# Mutating a nanobody against a TRM112-like protein

The target is the multifunctional methyltransferase subunit TRM112-like protein from Protostomia.

Target sequence: MKLLTHNMLTSNIIKGVTKGFPLKIVAKKVEVKEVDYNAAFIIKTLSRVDWPALHQAAIEVGHGEELPDELGEDFKENDTLLKKIHNALLQVEVIDGDLVCPESGRTFPISNGIPNMLLLEHEVGN

Starting nanobody, numbered sequentially rather than by an antibody scheme: QVQLQESGGGLVQAGGSLRLSCAASGTLSDDNSMGWYRQAPGKEREFVATIFFIGDTAYADSVKGRFTISRDNAKNTVYLQMNSLKPEDTAVYYCAVYLGFRFGVPGEPDYWGQGTQVTVSS

Modelled complex:
């Protein structure tokens, strides 16, 4: 699971959950895999990313020191920073671990980089 | 507006395989995600699989290891390869699109297809 994908996921479908973002990451195995760098894609994608959630996710998987607490307005001109963001968003992968709903504590295992999104019928709202 | 057209459903014997396709047309966001849901007779619609725009996937436990979701971004088409089919897989399969960047999985897609029938005989 890439950290960009983590930034897209909520657990708000769980019955009674309204604050299911960001999901907590309990990482057991993390790998770094090469992905071709594209600055234009990173800049565009950052307009939609929740930065506090990405920063916290990077900390939880052992890659938080590469990212600033906040993005400056000039981040688009900082090639070194954009490459660090590329690494965090796209190259860091959680191979084994868990995603945890921050409100309910419901756990979704990650196996071989794939989240298992199993919910029982009584767990889904409506 | 987005339109979804499923194809590839049909009748197959248990242990067999099918490949579903769903073509999306209309105004799609660059970061759309696509998925598959199914509904068996007398049951609620259930999540099957999602593919995120970056290529990551998520599956329901009941289909993991047997089904594979994939997409062709150039064609705006999502696929579901279904192997080792069981009678319990008999359902109408719905294509789905998420236009929002952030969503629940399973969740409420923004658009649904018309569905394609899959029938697995014993």
């Amino acid at each position: 699971m890439k950290l960009l994908t983590h930034n897209m996921l909520t657990s708000n479908i769980i019955k009674g959950v309204t604050k299911g973002f960001p999901l907590k990451i309990v990482a057991k195995k993390v790998e770094v895999k090469e992905v071709d760098y594209n600055a234009a894609f990173i800049i565009k994608t950052l307009s939609r990313v929740d930065w506090p959630a990405l920063h916290q996710a990077a900390i939880e998987v052992g890659h938080g020191e590469e990212l600033p607490d906040e993005l400056g307005e000039d981040f688009k001109e900082n090639d070194t920073l954009l490459k660090k963001i590329h690494n965090a968003l796209l190259q860091v992968e959680v191979i084994d671990g868990d995603l945890v709903c921050p409100e309910s504590g419901r756990t979704f295992p990650i196996s071989n980089g794939i989240p298992n999104m199993l919910l029982l019928e009584h767990e889904v709202g409506n | 507006q987005v339109q979804l057209q499923e194809s590839g459903g049909g009748l197959v014997q248990a242990g067999g395989s099918l490949r579903l396709s769903c073509a999306a047309s209309g105004t799609l966001s660059d970061d759309n995600s696509m998925g598959w849901y199914r509904q068996a007779p007398g049951k609620e619609r259930e999540f099957v699989a999602t593919i995120f725009f970056i290529g990551d996937t998520a599956y329901a436990d009941s289909v993991k290891g047997r089904f594979t979701i994939s997409r062709d971004n150039a064609k705006n088409t999502v696929y579901l390869q279904m192997n080792s089919l069981k009678p319990e897989d008999t359902a109408v399969y719905y294509c789905a699109v998420y236009l929002g960047f952030r969503f629940g999985v399973p969740g409420e897609p923004d658009y649904w297809g018309q569905g394609t029938q899959v029938t697995v005989s014993s």

All structures and binding effects here are computed rather than measured, so they may be mistaken.

## Trial 1: p.Pro106Gly

Problem: If p.Pro106Gly is made in the starting nanobody, our first template, does binding suffer?

Solution: Yes, predicted binding suffers badly. Pro106 in CDR3 rests against target Leu119, whereas the glycine variant cannot be placed reliably on the target. Glycine removes a nonpolar ring and frees the backbone, which may leave the loop too floppy.

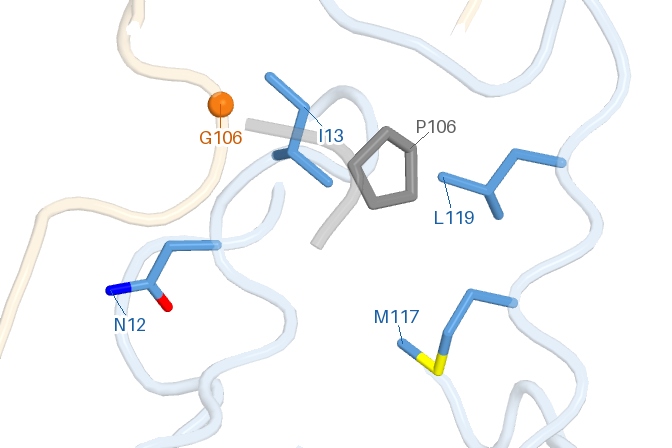
The p.Pro106Gly variant overlaid on the template's pose near target Met117 and Leu119, with the old side chain gray, the new orange and target residues blue. Only one of the repeated predictions is pictured each time, with dashes for its possible hydrogen bonds; the discussion ignores those that don't recur across predictions.

## Trial 2: p.Ser33Ile/p.Phe103Tyr

Problem: How would you describe the impact of p.Ser33Ile/p.Phe103Tyr on binding?

Solution: Strongly negative, the prediction says. In the template, CDR1's Ser33 grazes target Met8, and CDR3's Phe103 forms backbone hydrogen bonds with target Met8 and Thr10. The variant finds no dependable binding position. Both side chains grow, so crowding is plausible, but this trial cannot separate their effects.

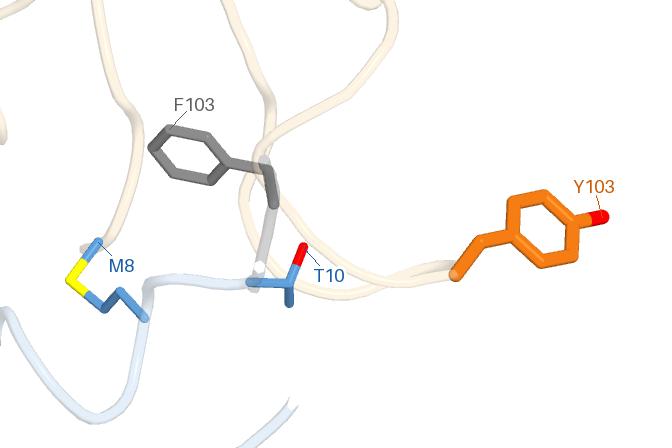
The p.Phe103Tyr mutation overlaid on the template's pose, beside target Met8 and Thr10.

## Trial 3: p.Phe53His/p.Gly104Ser

Problem: Before I order p.Phe53His/p.Gly104Ser, tell me: does it hurt binding?

Solution: No, it is predicted to help, and this variant becomes the template. His53 in CDR2 keeps phenylalanine's contacts with target Met8 and Phe41. In CDR3, Gly104 offers only a backbone hydrogen bond to target Thr10. Ser104 bonds to Thr10 and to the backbone of target Thr10, Asn12 and Ile13, and also leans on Ile13. A small hydroxyl seems suited to this loop's exposed backbone, though neither mutation is tested alone.

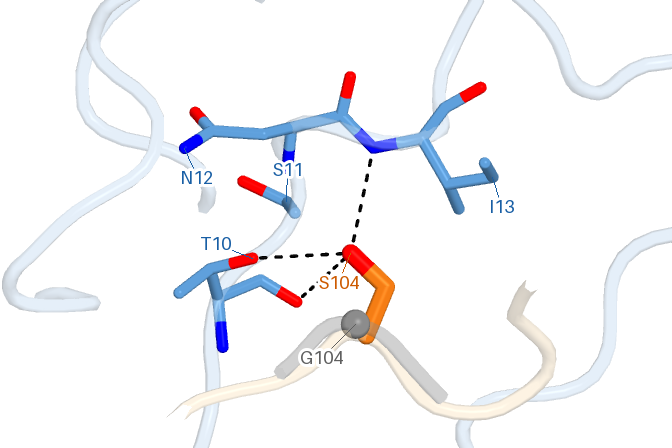
The p.Gly104Ser mutation beside target Thr10, Ser11, Asn12 and Ile13.

## Trial 4: p.Phe103Tyr

Problem: If p.Phe103Tyr is made on its own, does binding suffer?

Solution: Yes, modelled binding falls sharply. Tyr103 keeps the backbone bonds to target Met8 and Thr10, but in CDR2, His53 loses target Phe41 and Ile54 loses target Leu90. The added hydroxyl gains no partner on the target, and how it causes harm is unclear.

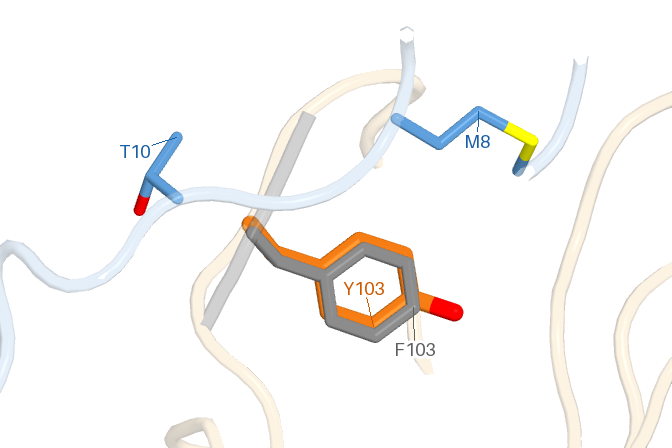
The p.Phe103Tyr mutation with target Met8 and Thr10.

## Trial 5: p.Gly100Ser/p.Pro106Lys

Problem: What impact does p.Gly100Ser/p.Pro106Lys have on binding?

Solution: A large negative one, by prediction. CDR3 position 100 only brushes target Arg48, before and after. Lys106 trades proline's contacts with target Met117 and Leu119 for Ile13 and Val124, while the binder's Ser104 loses its hydrogen bonds to target Thr10 and Asn12. Losing proline may reshape the loop, but Ser100 could share the blame.

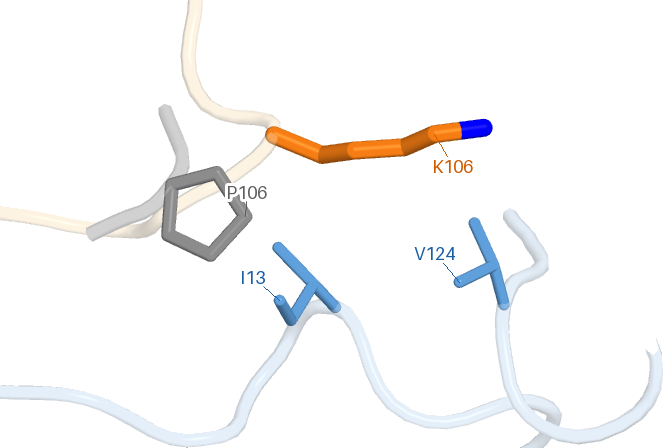
The p.Pro106Lys mutation near target Ile13 and Val124, with the template overlaid on the variant's pose.

## Trial 6: p.Glu108Trp

Problem: Before p.Glu108Trp goes on the order sheet, does it hurt binding?

Solution: Yes, it is expected to hurt a great deal. Glu108 in CDR3 has no lasting contact with the target, while tryptophan reaches target Ile13. Meanwhile, the binder's His53 and Ile54 lose target Phe41 and Leu90, respectively. The large ring may gain its contact by tipping CDR2 away.

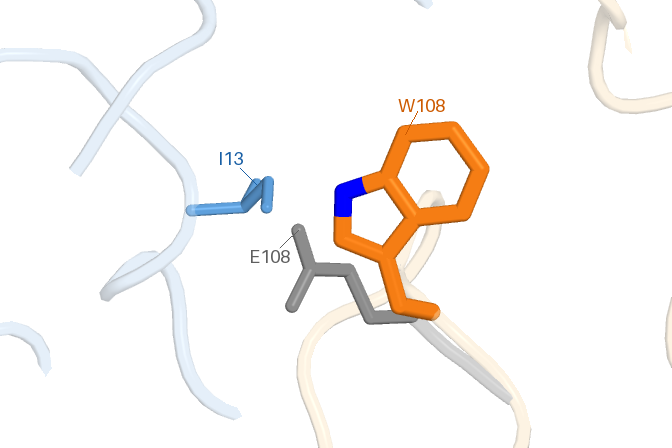
The p.Glu108Trp mutation beside target Ile13.

## Trial 7: p.Ile54Leu

Problem: Would binding suffer with p.Ile54Leu?

Solution: Yes, severely, according to the prediction. Ile54 sits against target Lys2, Leu4 and Leu90. Leucine keeps Leu4 and picks up target Phe41 but gives up the others. The binder's His53 also loses Phe41, and its Asp56 no longer bonds to the backbone of Lys2. These isomers branch at different carbons, so shape appears to matter more than greasiness alone.

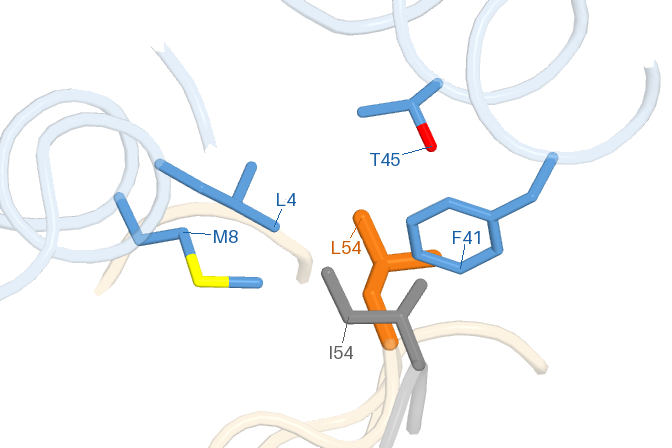
The p.Ile54Leu mutation near target Leu4, Met8 and Phe41, with the template overlaid on the variant's pose.

## Trial 8: p.Ile54Phe

Problem: How would you describe the effect of p.Ile54Phe?

Solution: Negative, most likely. Phenylalanine keeps target Lys2 and Leu4 and adds Thr5 and Met8, but loses Leu90. The binder's Asp56 also stops nestling against Thr5. Like leucine, the ring misses Leu90, which suggests that isoleucine fits this spot in a way extra bulk cannot replace.

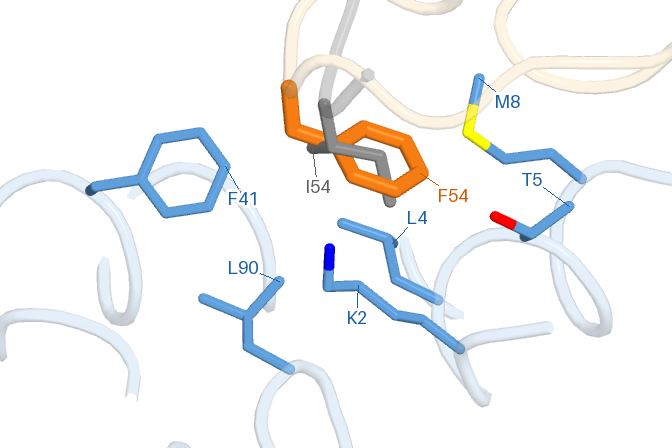
The p.Ile54Phe mutation among target Lys2, Leu4, Thr5, Met8 and Leu90.

## Trial 9: p.Ala58Tyr

Problem: Before I order p.Ala58Tyr, should I expect it to hurt binding?

Solution: Yes, the predicted loss is large. Ala58 in CDR2 only skims target Ile114 and Pro115, and tyrosine presses against both. Elsewhere, the binder's Phe52 loses target Leu9, His53 loses target Phe41, and Ile54 swaps target Lys2 for Phe41. The long, rigid ring may push the rest of CDR2 out of place.

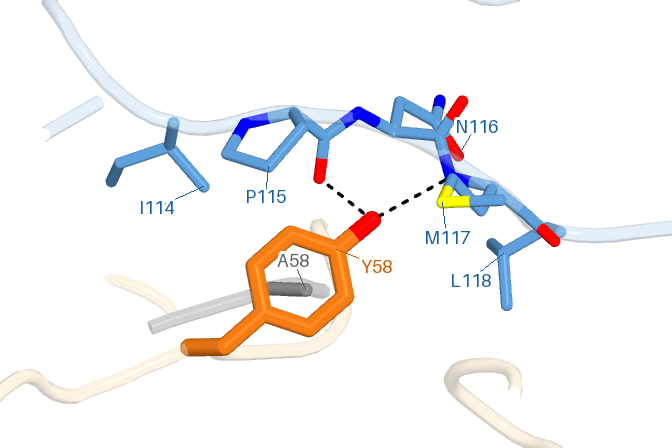
The p.Ala58Tyr mutation along the target loop from Ile114 to Leu118.

## Trial 10: p.His53Trp/p.Ile54Trp

Problem: If p.His53Trp/p.Ile54Trp is made, does binding suffer?

Solution: Yes, predicted binding weakens. Trp53 keeps target Met8 but exchanges Phe41 for Arg48. Trp54 keeps target Leu4, drops Lys2 and Leu90, reaches Met8 and hydrogen-bonds to Thr5. The nanobody shifts, breaking the salt bridge from its Asp30 to target Lys44 and separating its Phe52 from Met8. Together, the rings are probably too bulky for the original fit.

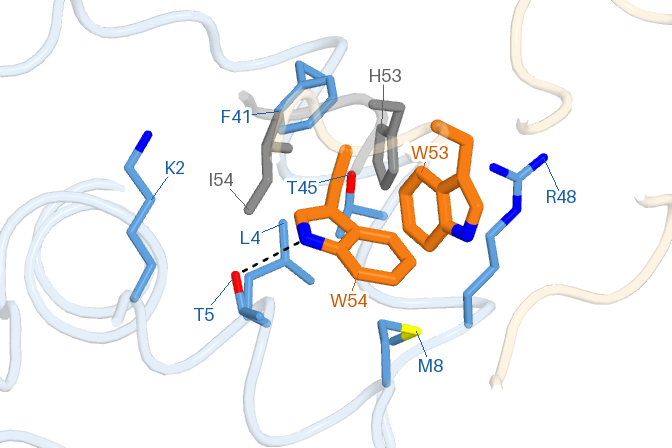
The p.His53Trp/p.Ile54Trp pair near target Leu4, Thr5, Met8, Phe41 and Arg48.

## Trial 11: p.Pro106Asp

Problem: What does p.Pro106Asp do to binding?

Solution: It most likely does heavy damage. Aspartate abandons target Met117 and Leu119 to touch Ser11, bond to the backbone of Asn12 and form a salt bridge with the target's own Arg106. The binder's Phe47 and Phe103 gain contacts, but its His53 loses target Phe41 and Ile54 loses target Lys2. As with glycine and lysine, the likely cost is proline's stiffness and nonpolar surface.

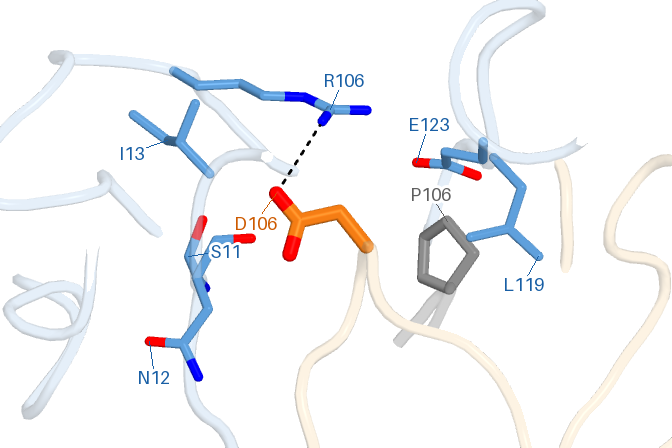
The p.Pro106Asp mutation near target Ser11, Asn12 and Arg106, with the template overlaid on the variant's pose.

## Trial 12: p.Asp31Thr

Problem: Before I add p.Asp31Thr to the order, does it hurt binding?

Solution: Yes, greatly, in the prediction. Asp31 in CDR1 forms a salt bridge with Arg48 on a target helix. Neutral threonine cannot supply that charge, and the variant settles into no trustworthy position, suggesting that the pairing helps anchor the nanobody.

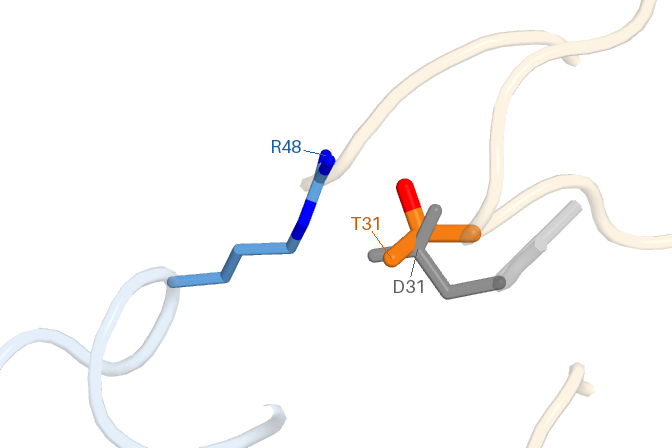
The p.Asp31Thr mutation with target Arg48.

## Trial 13: p.Arg102Ile

Problem: Would p.Arg102Ile make binding suffer?

Solution: Yes, computed binding declines. Arg102 in CDR3 lies against target Met8, Thr10 and Phe21, and hydrogen-bonds to Asn7 and the backbone of Asn7 and Arg48. Isoleucine preserves the packing but none of those bonds, and the binder's Ser104 loses a bond to Thr10. The site seems to need arginine's polar tip as well as its nonpolar stem.

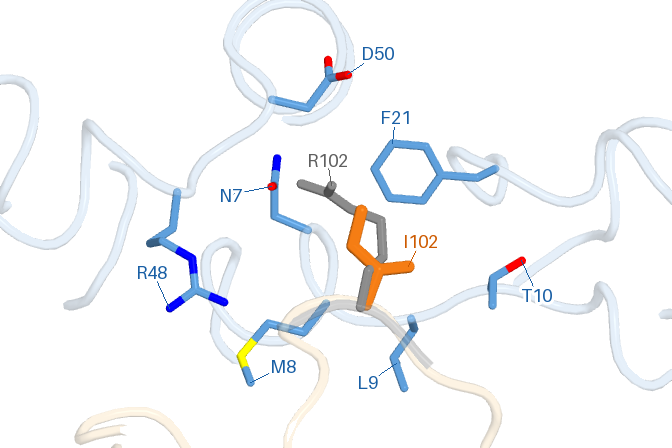
The p.Arg102Ile mutation among target Asn7, Met8, Thr10, Phe21 and Arg48.

## Trial 14: p.Tyr59Val

Problem: How would you describe the impact of p.Tyr59Val?

Solution: Positive, most likely, and the variant becomes the template. Val59 in CDR2 keeps tyrosine's contact with target Ile114 and adds a backbone hydrogen bond to Pro115. The binder's Asp56 and Asp61 gain packing against target Met1 and Asn116, respectively, though Asp30 eases off target Lys44. A smaller side chain may let the backbones approach more closely.

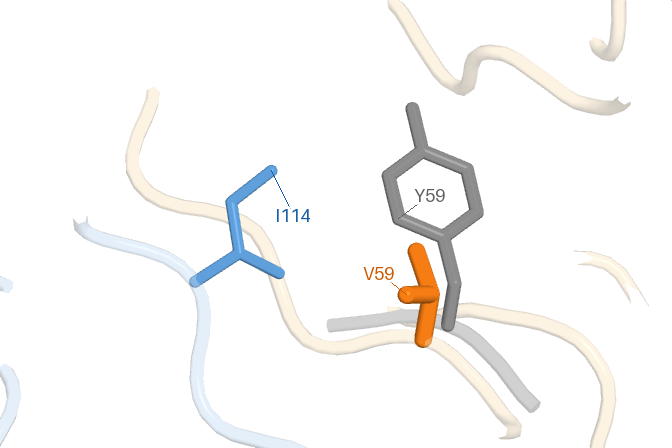
The p.Tyr59Val mutation beside target Ile114.

## Trial 15: p.Phe103Tyr

Problem: Before I order p.Phe103Tyr on the Val59 template, does it hurt binding?

Solution: Yes, binding is predicted to suffer. The backbone bonds to target Met8 and Thr10 persist, so the contacts do not explain the decline. Tyrosine has now fared worse on each template, suggesting that its hydroxyl is poorly accommodated.

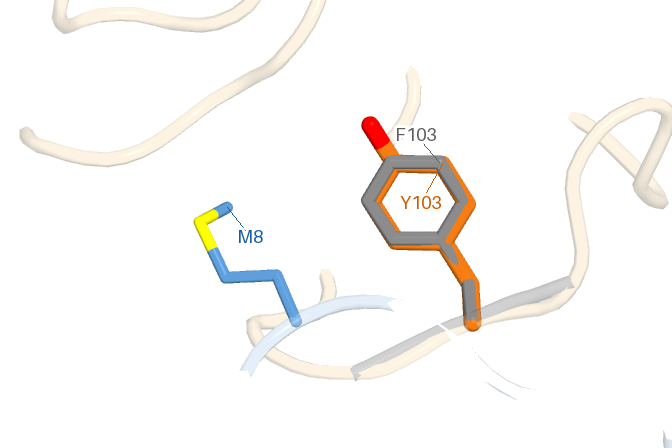
The p.Phe103Tyr mutation next to target Met8.

## Trial 16: p.Arg102Gln/p.Ser104His

Problem: If p.Arg102Gln/p.Ser104His is made, does binding suffer?

Solution: Yes, modelled binding drops. The shorter Gln102 keeps arginine's packing and its bond to the backbone of target Asn7, but loses the other hydrogen bonds. His104 still bonds to the backbone of target Thr10 and reaches Phe108, Met117 and Leu119, yet gives up serine's bonds to Asn12 and Ile13. The binder's Val59 also loses target Ile114 and Pro115. Either mutation could be responsible.

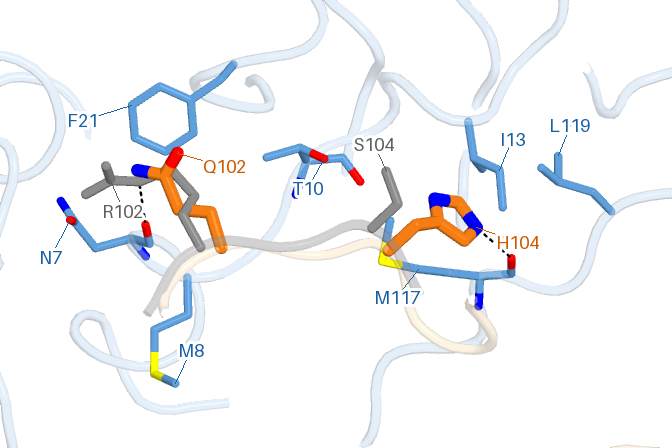
The p.Arg102Gln/p.Ser104His pair near target Asn7, Thr10, Ile13, Met117 and Leu119.

## Trial 17: p.Gly107Arg

Problem: What is the impact of p.Gly107Arg on binding?

Solution: Very negative, most likely. Gly107 in CDR3 just brushes target Ile13, and arginine finds no stable partner. The binder's Ser104 and Val105 rearrange their hydrogen bonding to target Thr10, while His53 loses target Met8 and Phe41. Glycine may permit a bend that arginine resists.

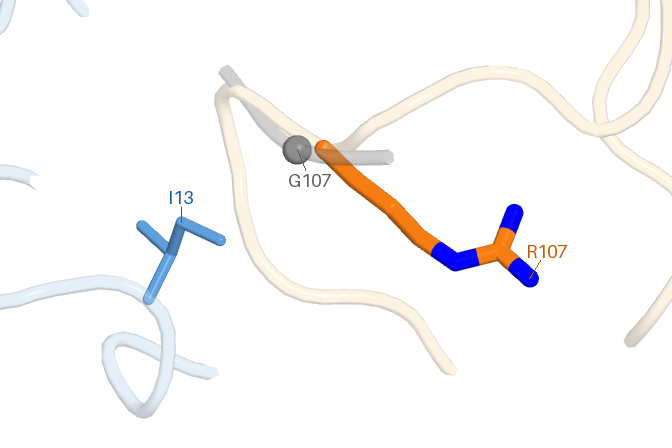
The p.Gly107Arg mutation near target Ile13.

## Trial 18: p.Ala58Ile

Problem: Before I put p.Ala58Ile on the order sheet, does it hurt binding?

Solution: No, it is predicted to help, and it is kept. Alanine only grazes target Ile114, Pro115 and Met117, whereas isoleucine sits snugly against Leu9, Pro115 and Met117. The gain comes even though the binder's Val59 loses target Ile114 and Pro115, and Asp61 loses its packing against target Asn116. A compact, branched side chain appears to fill this nonpolar space better than either alanine or tyrosine.

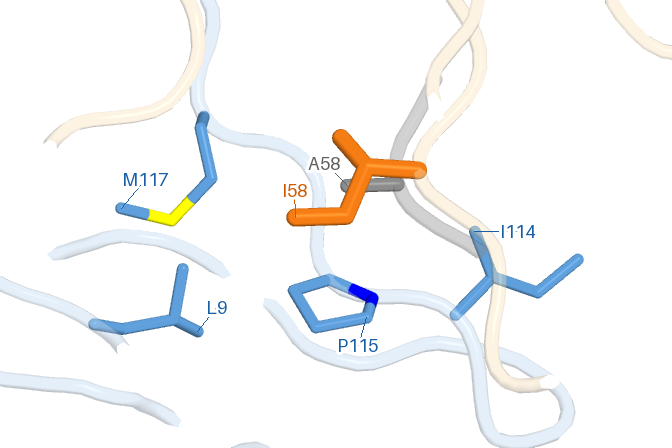
The p.Ala58Ile mutation among target Leu9, Ile114, Pro115 and Met117.

## The resulting nanobody

The best design carries p.Phe53His/p.Ala58Ile/p.Tyr59Val/p.Gly104Ser. Its interface is modelled with confidence, and its predicted binding is far better than the starting nanobody's.

Final sequence: QVQLQESGGGLVQAGGSLRLSCAASGTLSDDNSMGWYRQAPGKEREFVATIFHIGDTIVADSVKGRFTISRDNAKNTVYLQMNSLKPEDTAVYYCAVYLGFRFSVPGEPDYWGQGTQVTVSS

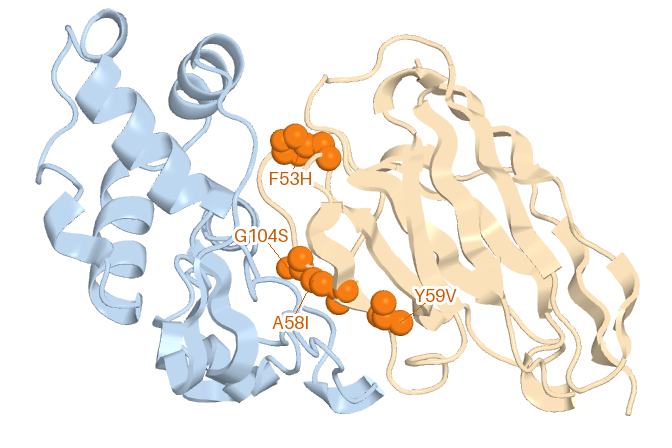
The whole final complex, with the target pale blue, the binder pale orange and the changed side chains as orange spheres.

## What this target wants from a binder

The predictions favor nonpolar cover for the target's first helix and neighboring Leu9, supplied by the binder's Phe52, Ile54 and Phe101, with His53 bridging target Met8 and Phe41. At the target loop around Pro115, they favor compact hydrophobic residues: isoleucine at binder position 58 and valine at 59.

The favored CDR3 runs along the target's Asn7 to Ile13 stretch. It uses Arg102 for long-reaching hydrogen bonds, Phe103 for backbone pairing and Ser104 as a small polar partner, with Pro106 and Gly107 probably shaping the loop. Acidic residues meet the target's positive charges: Asp31 pairs with Arg48, Asp30 with Lys44 and Asp56 with Lys2.

The predictions argue against neutralizing binder Asp31, replacing Ile54, Arg102 or Pro106, adding a hydroxyl to Phe103, or placing tyrosine at 58, arginine at 107 or tryptophan at 108. A new contact tends not to pay when it pulls the rest of the nanobody out of position.